Scientist: The binder covers a surface of an ADF-H domain-containing protein from Basidiomycota, made of a helix, an arginine-rich loop and a nearby stretch of strand and loop.

The target sequence is: MSHTVDIPQELKDSLRKFRFARRSSGNAALVIKINKQKLLMEEVEQFDNITPEDLAEELPDSSPRYVVLSYELNHPDGRKSFPLVIINWAPPSCETGMLTLHASGFLDFQTTADVGKVVEIRDGAEGLTKEALDAHLLGK

The starting minibinder is: DEENDDEEDEYYKKKLKQIGKDFKDQLKEIYEELKSIEKEMKKAEEKGSGNVEELKEYMNNKKKLFKENIKAFLKYFEKFLEEYLEFKKSQ

Co-folded model of the target and the binder:
Amino acid sequence: MSHTVDIPQELKDSLRKFRFARRSSGNAALVIKINKQKLLMEEVEQFDNITPEDLAEELPDSSPRYVVLSYELNHPDGRKSFPLVIINWAPPSCETGMLTLHASGFLDFQTTADVGKVVEIRDGAEGLTKEALDAHLLGK
Amino acid sequence: DEENDDEEDEYYKKKLKQIGKDFKDQLKEIYEELKSIEKEMKKAEEKGSGNVEELKEYMNNKKKLFKENIKAFLKYFEKFLEEYLEFKKSQ
């Protein structure tokens, strides 16, 4: 059975390229939206160096997004890693129809991106911070 | 007094166990990453896809990061040992 929202091959290629990009410092993000008229997922923008707080300001207050984030995580023992995280961005002023469509496509998106860690952001920009991400990723 | 020393000994043992688990988890993550890269390189070579150089750079970056992380871990572990030895001397 076909999924309601298609993931085009171009986007699959972008996700794979993003996954295997060289990372040595900073955060990178790939932002994806659903095009309601075409019923497909589209890449909106890619950031090569962005803080969580600046990323939150770039995301819309009233539209949902899927974000793949390569996050520079500094561990208490001095190790550094770059885990991939999906930011499931769904702030409170989103239209119900768009939220329904966003929810319906999420599992297919997650499987396609091959990213296991998900951070749910429903309170808008204040929920997406370095402190929140560190807590999610280090606190288990 | 002897019970307080036993509780601090358990604290250091528990901390050492956690350090060991963290290192083991790091090795597991690297192993899974290397398997993923190997599969992707095979696909690129069989189909003639142009991602082999990018995958090699990705792998080299991961090796470099692992070396840096090992140095950081050894420094962290040495600090733990120094703290534990100072505790034992103070008993």

What holds them together?

Colleague: All structures and binding effects here come from computation, not measurement. The binder's first helix offers Glu40 to target Arg16 and Phe20. Its second helix runs past target Phe20 to Arg23 and Asp77 to Phe82.

Scientist: How do D22N, E40S, L65M and Y76R together affect the favourability of binding?

Colleague: It is predicted to fall sharply, with no reliable bound arrangement. Binder Glu40 gives up the charge that pairs with target Arg16, and binder Leu65 and Tyr76 are replaced where they meet the target. That may outweigh removing binder Asp22's like charge beside target Asp77.

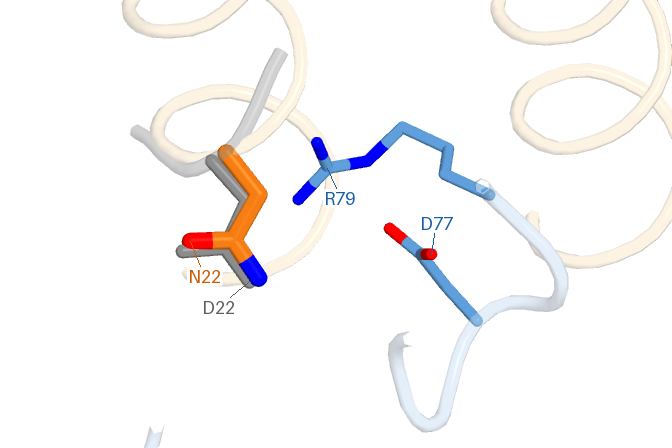
D22N is overlaid on the earlier pose near target Asp77 and Arg79, with the old side chain gray, the new one orange and target residues blue. Each close-up shows one of several predicted models, with close polar atoms joined by dashes; some don't hold up in repeat predictions, and the text doesn't count them.

Scientist: How would you rate E54Q, E57K, N61D and L65F?

Colleague: Very harmful, most likely; the model cannot settle on a complex. Binder Glu57 and Asn61 sit by target Arg22, where a new lysine could be repelled. Phenylalanine may also crowd binder Leu65's place against target Lys80 and Phe82. These effects cannot be separated.

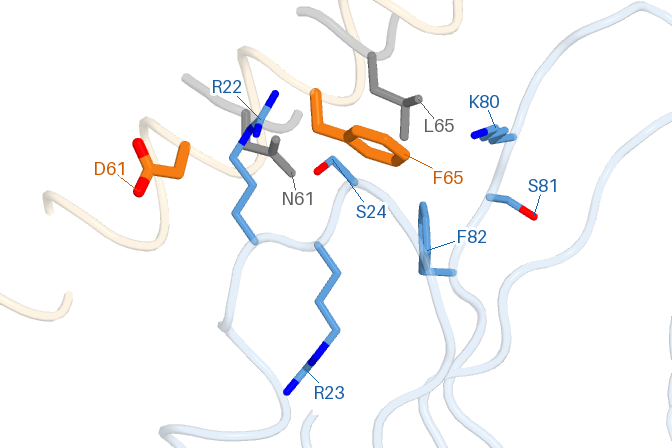
L65F and N61D are shown with target Arg22, Arg23, Lys80 and Phe82.

Scientist: Does a candidate with E40K, E54K, N61Q and L65P gain or lose affinity?

Colleague: It loses a great deal of predicted affinity, and its placement is uncertain. Lysine at binder position 40 would face target Arg16 with a like charge, and proline tends to break helices. Either could be enough.

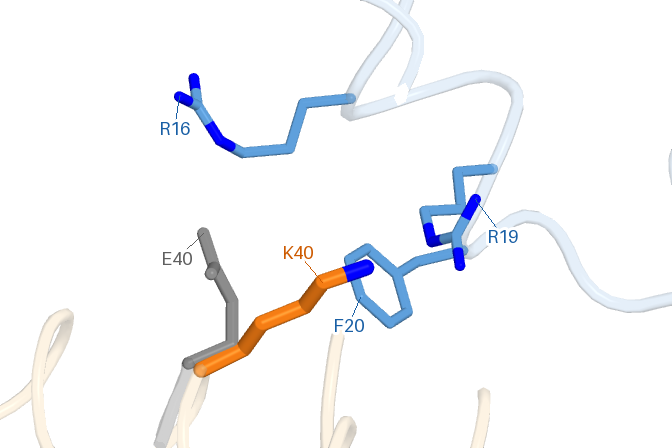
E40K is overlaid on the earlier pose beside target Arg16, Arg19 and Phe20.

Scientist: What do E54R, Y58F, N69H and Y76H do to the bound state?

Colleague: The modelled state is strongly destabilised, leaving no trustworthy geometry. Binder Asn69 normally lies against target Arg79 and hydrogen-bonds to the Lys80 backbone. Histidine may not reproduce that bond, though the other mutations could also be responsible.

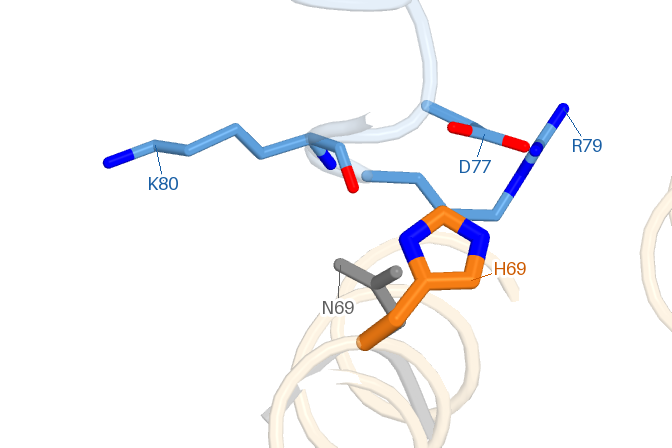
N69H is overlaid on the earlier pose near target Asp77, Arg79 and Lys80.

Scientist: Is I37N a stronger binder than the best design so far?

Colleague: No, it is predicted to be far weaker, with no dependable docking. Binder Ile37, in the first helix, only grazes target Phe20, so that contact hardly explains it. Perhaps a polar amide disrupts the binder's own hydrophobic packing.

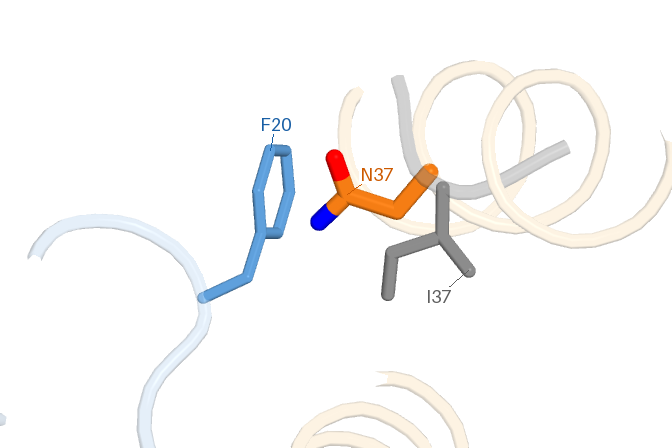
I37N is overlaid on the earlier pose beside target Phe20.

Scientist: Is binding preserved, improved or reduced after D22Y, Y58F, N61Y and A72V?

Colleague: Greatly reduced in the prediction, without a credible complex. Binder Asn61 bonds to the target's Arg23 backbone, and binder Ala72 fits against target Gly78. Larger side chains at such close approaches might push the proteins apart.

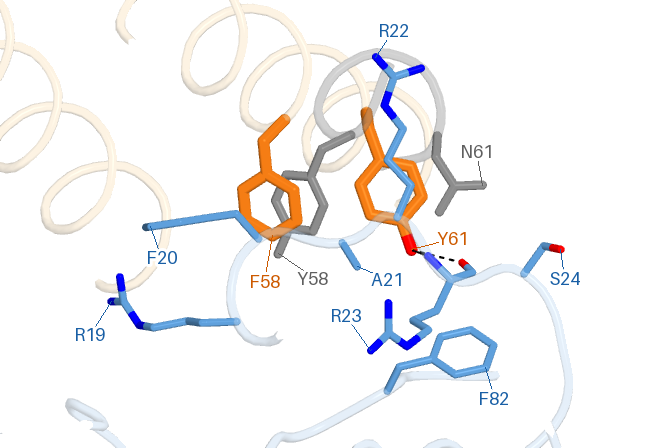
Y58F and N61Y are shown with target Phe20, Ala21, Arg22 and Arg23.

Scientist: How does E57W affect the favourability of binding?

Colleague: The computed favourability goes down, and the binding geometry is unresolved. Binder Glu57 only brushes target Arg22, but its negative charge may suit that basic loop better than a bulky, neutral ring.

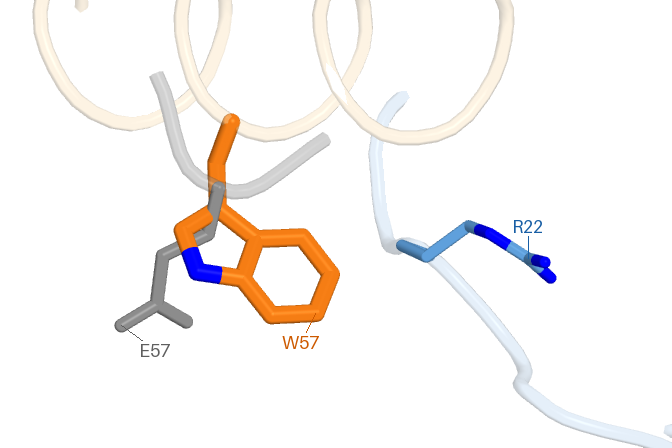
E57W is shown beside target Arg22.

Scientist: How would you rate E10A, E54H, N61E and K89L?

Colleague: Neutral, most likely. Binder His54 gains a hydrogen bond to the target's Phe20 backbone. Binder Glu61 keeps asparagine's hold on target Arg22 and the Arg23 backbone, and also leans on Arg23. However, binder Leu65 loses target Lys80. Binder positions 10 and 89 make no lasting contact either way. We keep the starting design.

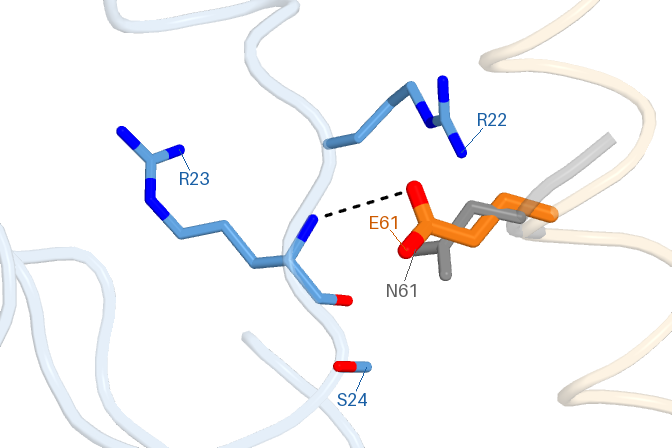
N61E is shown with target Arg22, Arg23 and Ser24.

Scientist: Does Y58H gain or lose affinity?

Colleague: It is expected to lose heavily, and no convincing complex emerges. Binder Tyr58 rests against target Phe20 and Ala21. Histidine may be too polar for that hydrophobic patch.

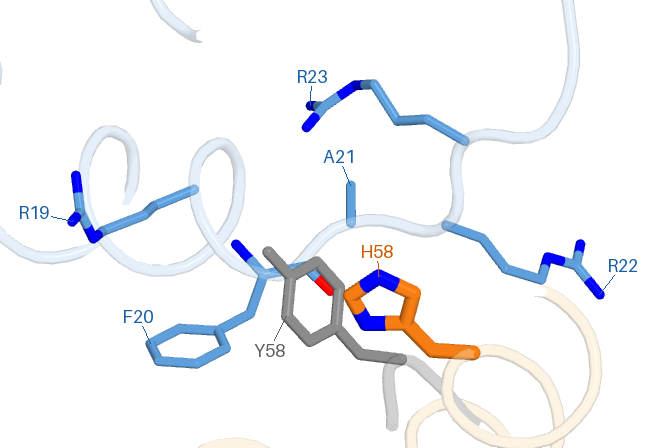
Y58H is shown with target Phe20, Ala21 and Arg22.

Scientist: What does N61E alone do to the bound state?

Colleague: Its predicted stability is about the same. Binder Glu61 and Glu57 form salt bridges with target Arg22, but the bond to the Arg23 backbone goes, as does binder Leu65's contact with target Lys80. Gains and losses seem to cancel, so the mutation is not kept.

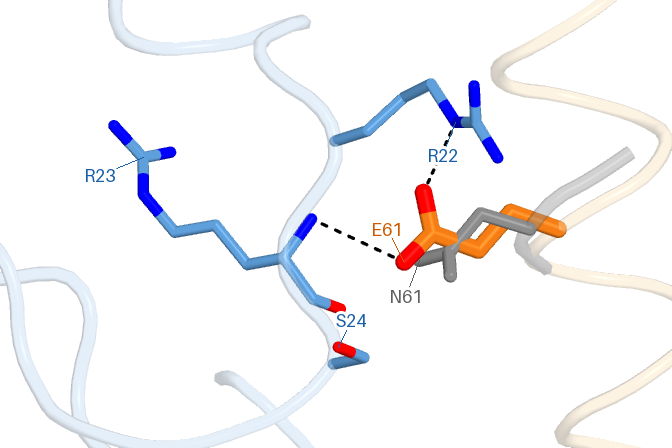
N61E on its own is shown near target Arg22, Arg23 and Ser24.

Scientist: Is the candidate with N61F and A72V a stronger binder?

Colleague: No, far weaker by prediction, with its position in doubt. Phenylalanine's side chain cannot hydrogen-bond to the target's Arg23 backbone as binder Asn61 does, and branched valine may not fit against target Gly78. Neither mutation is isolated.

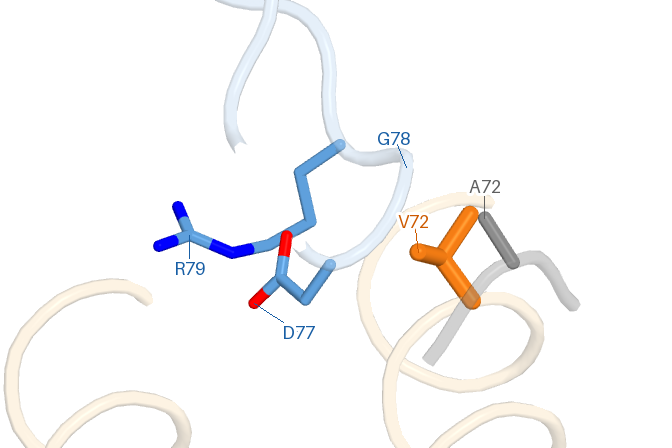
A72V is overlaid on the earlier pose near target Asp77, Gly78 and Arg79.

Scientist: Is binding preserved, improved or reduced after D22S, E54A, L55I and A72G?

Colleague: Predicted binding is much reduced, and no clear arrangement forms. Isoleucine reshapes binder Leu55's contact with target Phe20. Glycine removes the methyl group facing target Gly78 and may loosen the binder's helix. The cause remains open.

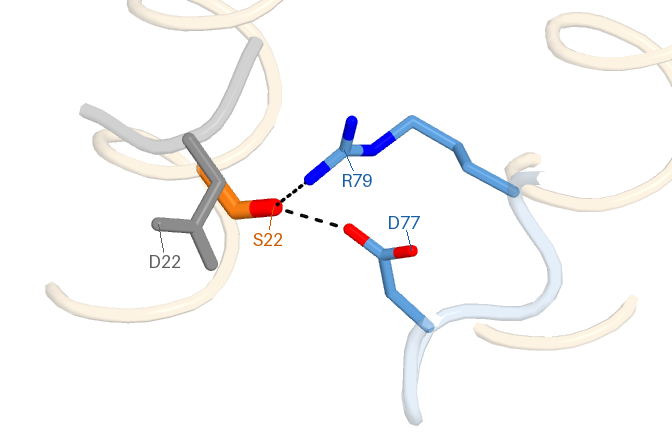
D22S is shown near target Asp77 and Arg79.

Scientist: How do Q26M and F73L affect the favourability of binding?

Colleague: It is predicted to go up. Binder Leu73 settles against target Asp77, which phenylalanine hardly reached, while binder Met26 touches target Arg79 more lightly than glutamine did. Binder Asp22 now forms a salt bridge with Arg79, although binder Tyr58 loses target Ala21. The pair may allow a closer fit around Asp77 and Arg79. Both are carried forward.

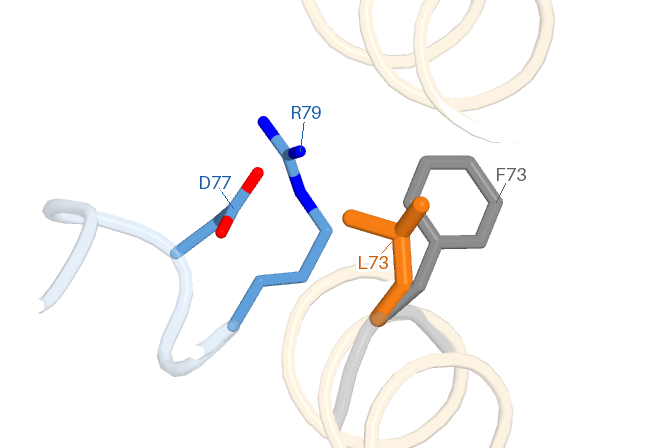
F73L is shown with target Asp77 and Arg79.

Scientist: How would you rate K47F and Y76T on that new background?

Colleague: Harmful, most likely. Binder Thr76 hydrogen-bonds to the target's Asp77 backbone and binder Leu73 reaches target Arg79, but tyrosine's broad contact with Asp77 is gone and may have been worth more. Binder position 47 has no lasting target contact either way, though an indirect effect is possible.

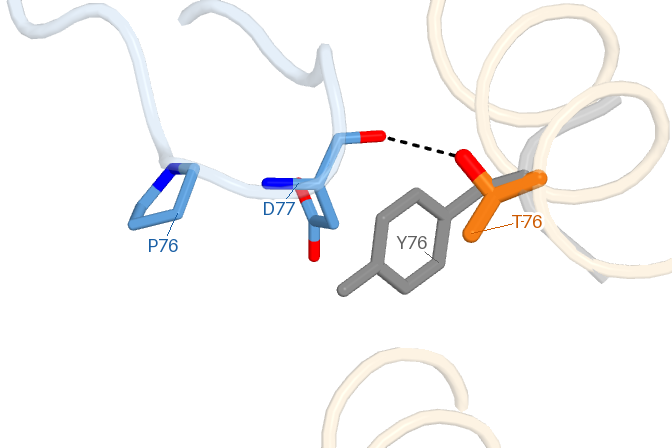
Y76T is shown with target Pro76 and Asp77.

Scientist: Does Y58V gain or lose affinity?

Colleague: It gains predicted affinity and becomes the best design so far. Binder Val58 contacts target Arg22 where tyrosine met Phe20, and binder Glu40 now nestles against target Arg16. Given histidine's result on the starting design, shrinking alone seems insufficient; the site may favour something both compact and nonpolar.

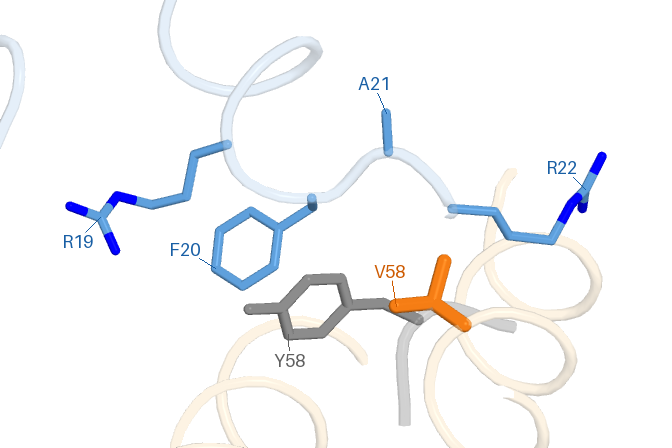
Y58V is shown with target Phe20, Ala21 and Arg22.

Scientist: What do E54Y, N61E, K62R and F80I do to the bound state?

Colleague: The modelled state is stabilised, and all four are kept. Binder positions 54 and 62 previously made no steady contact. Now Tyr54 lies against target Arg22 and bonds to its backbone, while Arg62 bonds to the target's Ala21 backbone. Binder Glu61 retains the bond to the target's Arg23 backbone, adding contact with both loop arginines and a salt bridge to Arg22. Binder Ala72 also reaches target Arg79, while binder Ile80 stays off the interface. N61E alone was neutral earlier, so it may need this context.

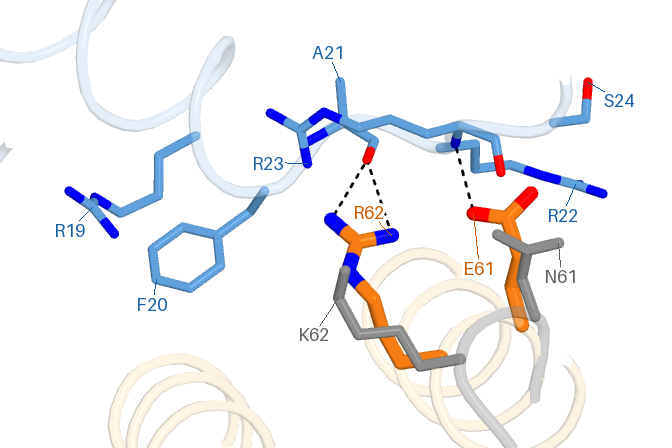
N61E and K62R are shown with target Ala21, Arg22 and Arg23.

Scientist: Is a candidate with I37Q, E61L, R62Y and L65I stronger than the best design so far?

Colleague: No, it is predicted to be much weaker, with no reliable placement. Binder Glu61 and Arg62, which grip the target's loop, are both replaced. Binder Ile37 turns polar beside target Phe20, and binder Leu65 changes shape against target Phe82. Any of these could contribute.

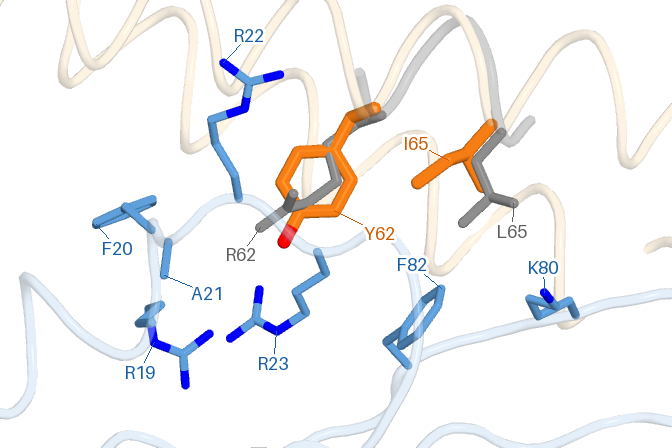
R62Y and L65I are overlaid on the earlier pose near target Ala21, Arg22, Lys80 and Phe82.

Scientist: Is binding preserved, improved or reduced after R62Y alone?

Colleague: Sharply reduced, the prediction says. Binder Tyr62 makes no steady contact, so the bond to the target's Ala21 backbone disappears, and binder Glu61 loses its hold on target Arg23. Lysine was tolerated here without that bond, so tyrosine may also disturb the fit along the loop.

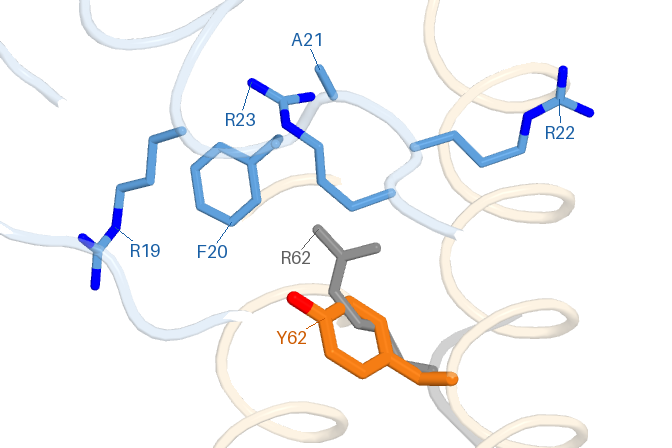
R62Y is shown with target Phe20, Ala21, Arg22 and Arg23.

Scientist: Which design comes out best overall?

Colleague: The one carrying Q26M, E54Y, Y58V, N61E, K62R, F73L and F80I. Its predicted binding is far better than the starting design's, and its interface is modelled with confidence.

Its sequence is: DEENDDEEDEYYKKKLKQIGKDFKDMLKEIYEELKSIEKEMKKAEEKGSGNVEYLKEVMNERKKLFKENIKALLKYFEKILEEYLEFKKSQ

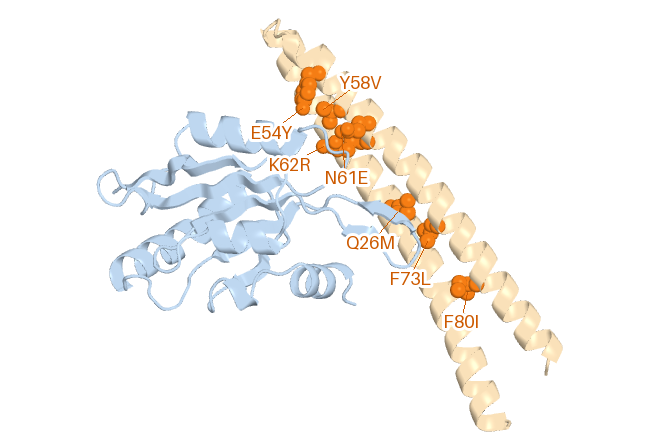
The final complex shows the target in pale blue and the binder in pale orange, with side chains that differ from the start as orange spheres.

Scientist: So what does this target want from a binder?

Colleague: The predictions favour nonpolar side chains around target Phe20, supplied in the final design by binder Ile37, Leu55 and Val58, with binder Leu65 against target Phe82. They favour acids facing the target's arginines: binder Glu40 at Arg16, Glu57 and Glu61 at Arg22, and Asp22 at Arg79. Binder Tyr54, Glu61, Arg62 and Asn69 provide hydrogen bonds to the target's backbone. Along target Asp77 to Arg79, the favoured set is a small Ala72 with Met26, Leu73 and Tyr76 from the binder.

Single mutations argue against asparagine at binder position 37, tryptophan at 57, histidine at 58 and tyrosine at 62. Less certainly, since the evidence comes from grouped mutations, the predictions discourage positive charges facing the target's arginines, aromatic rings at binder position 61, and replacing binder Leu65, Ala72 or Tyr76.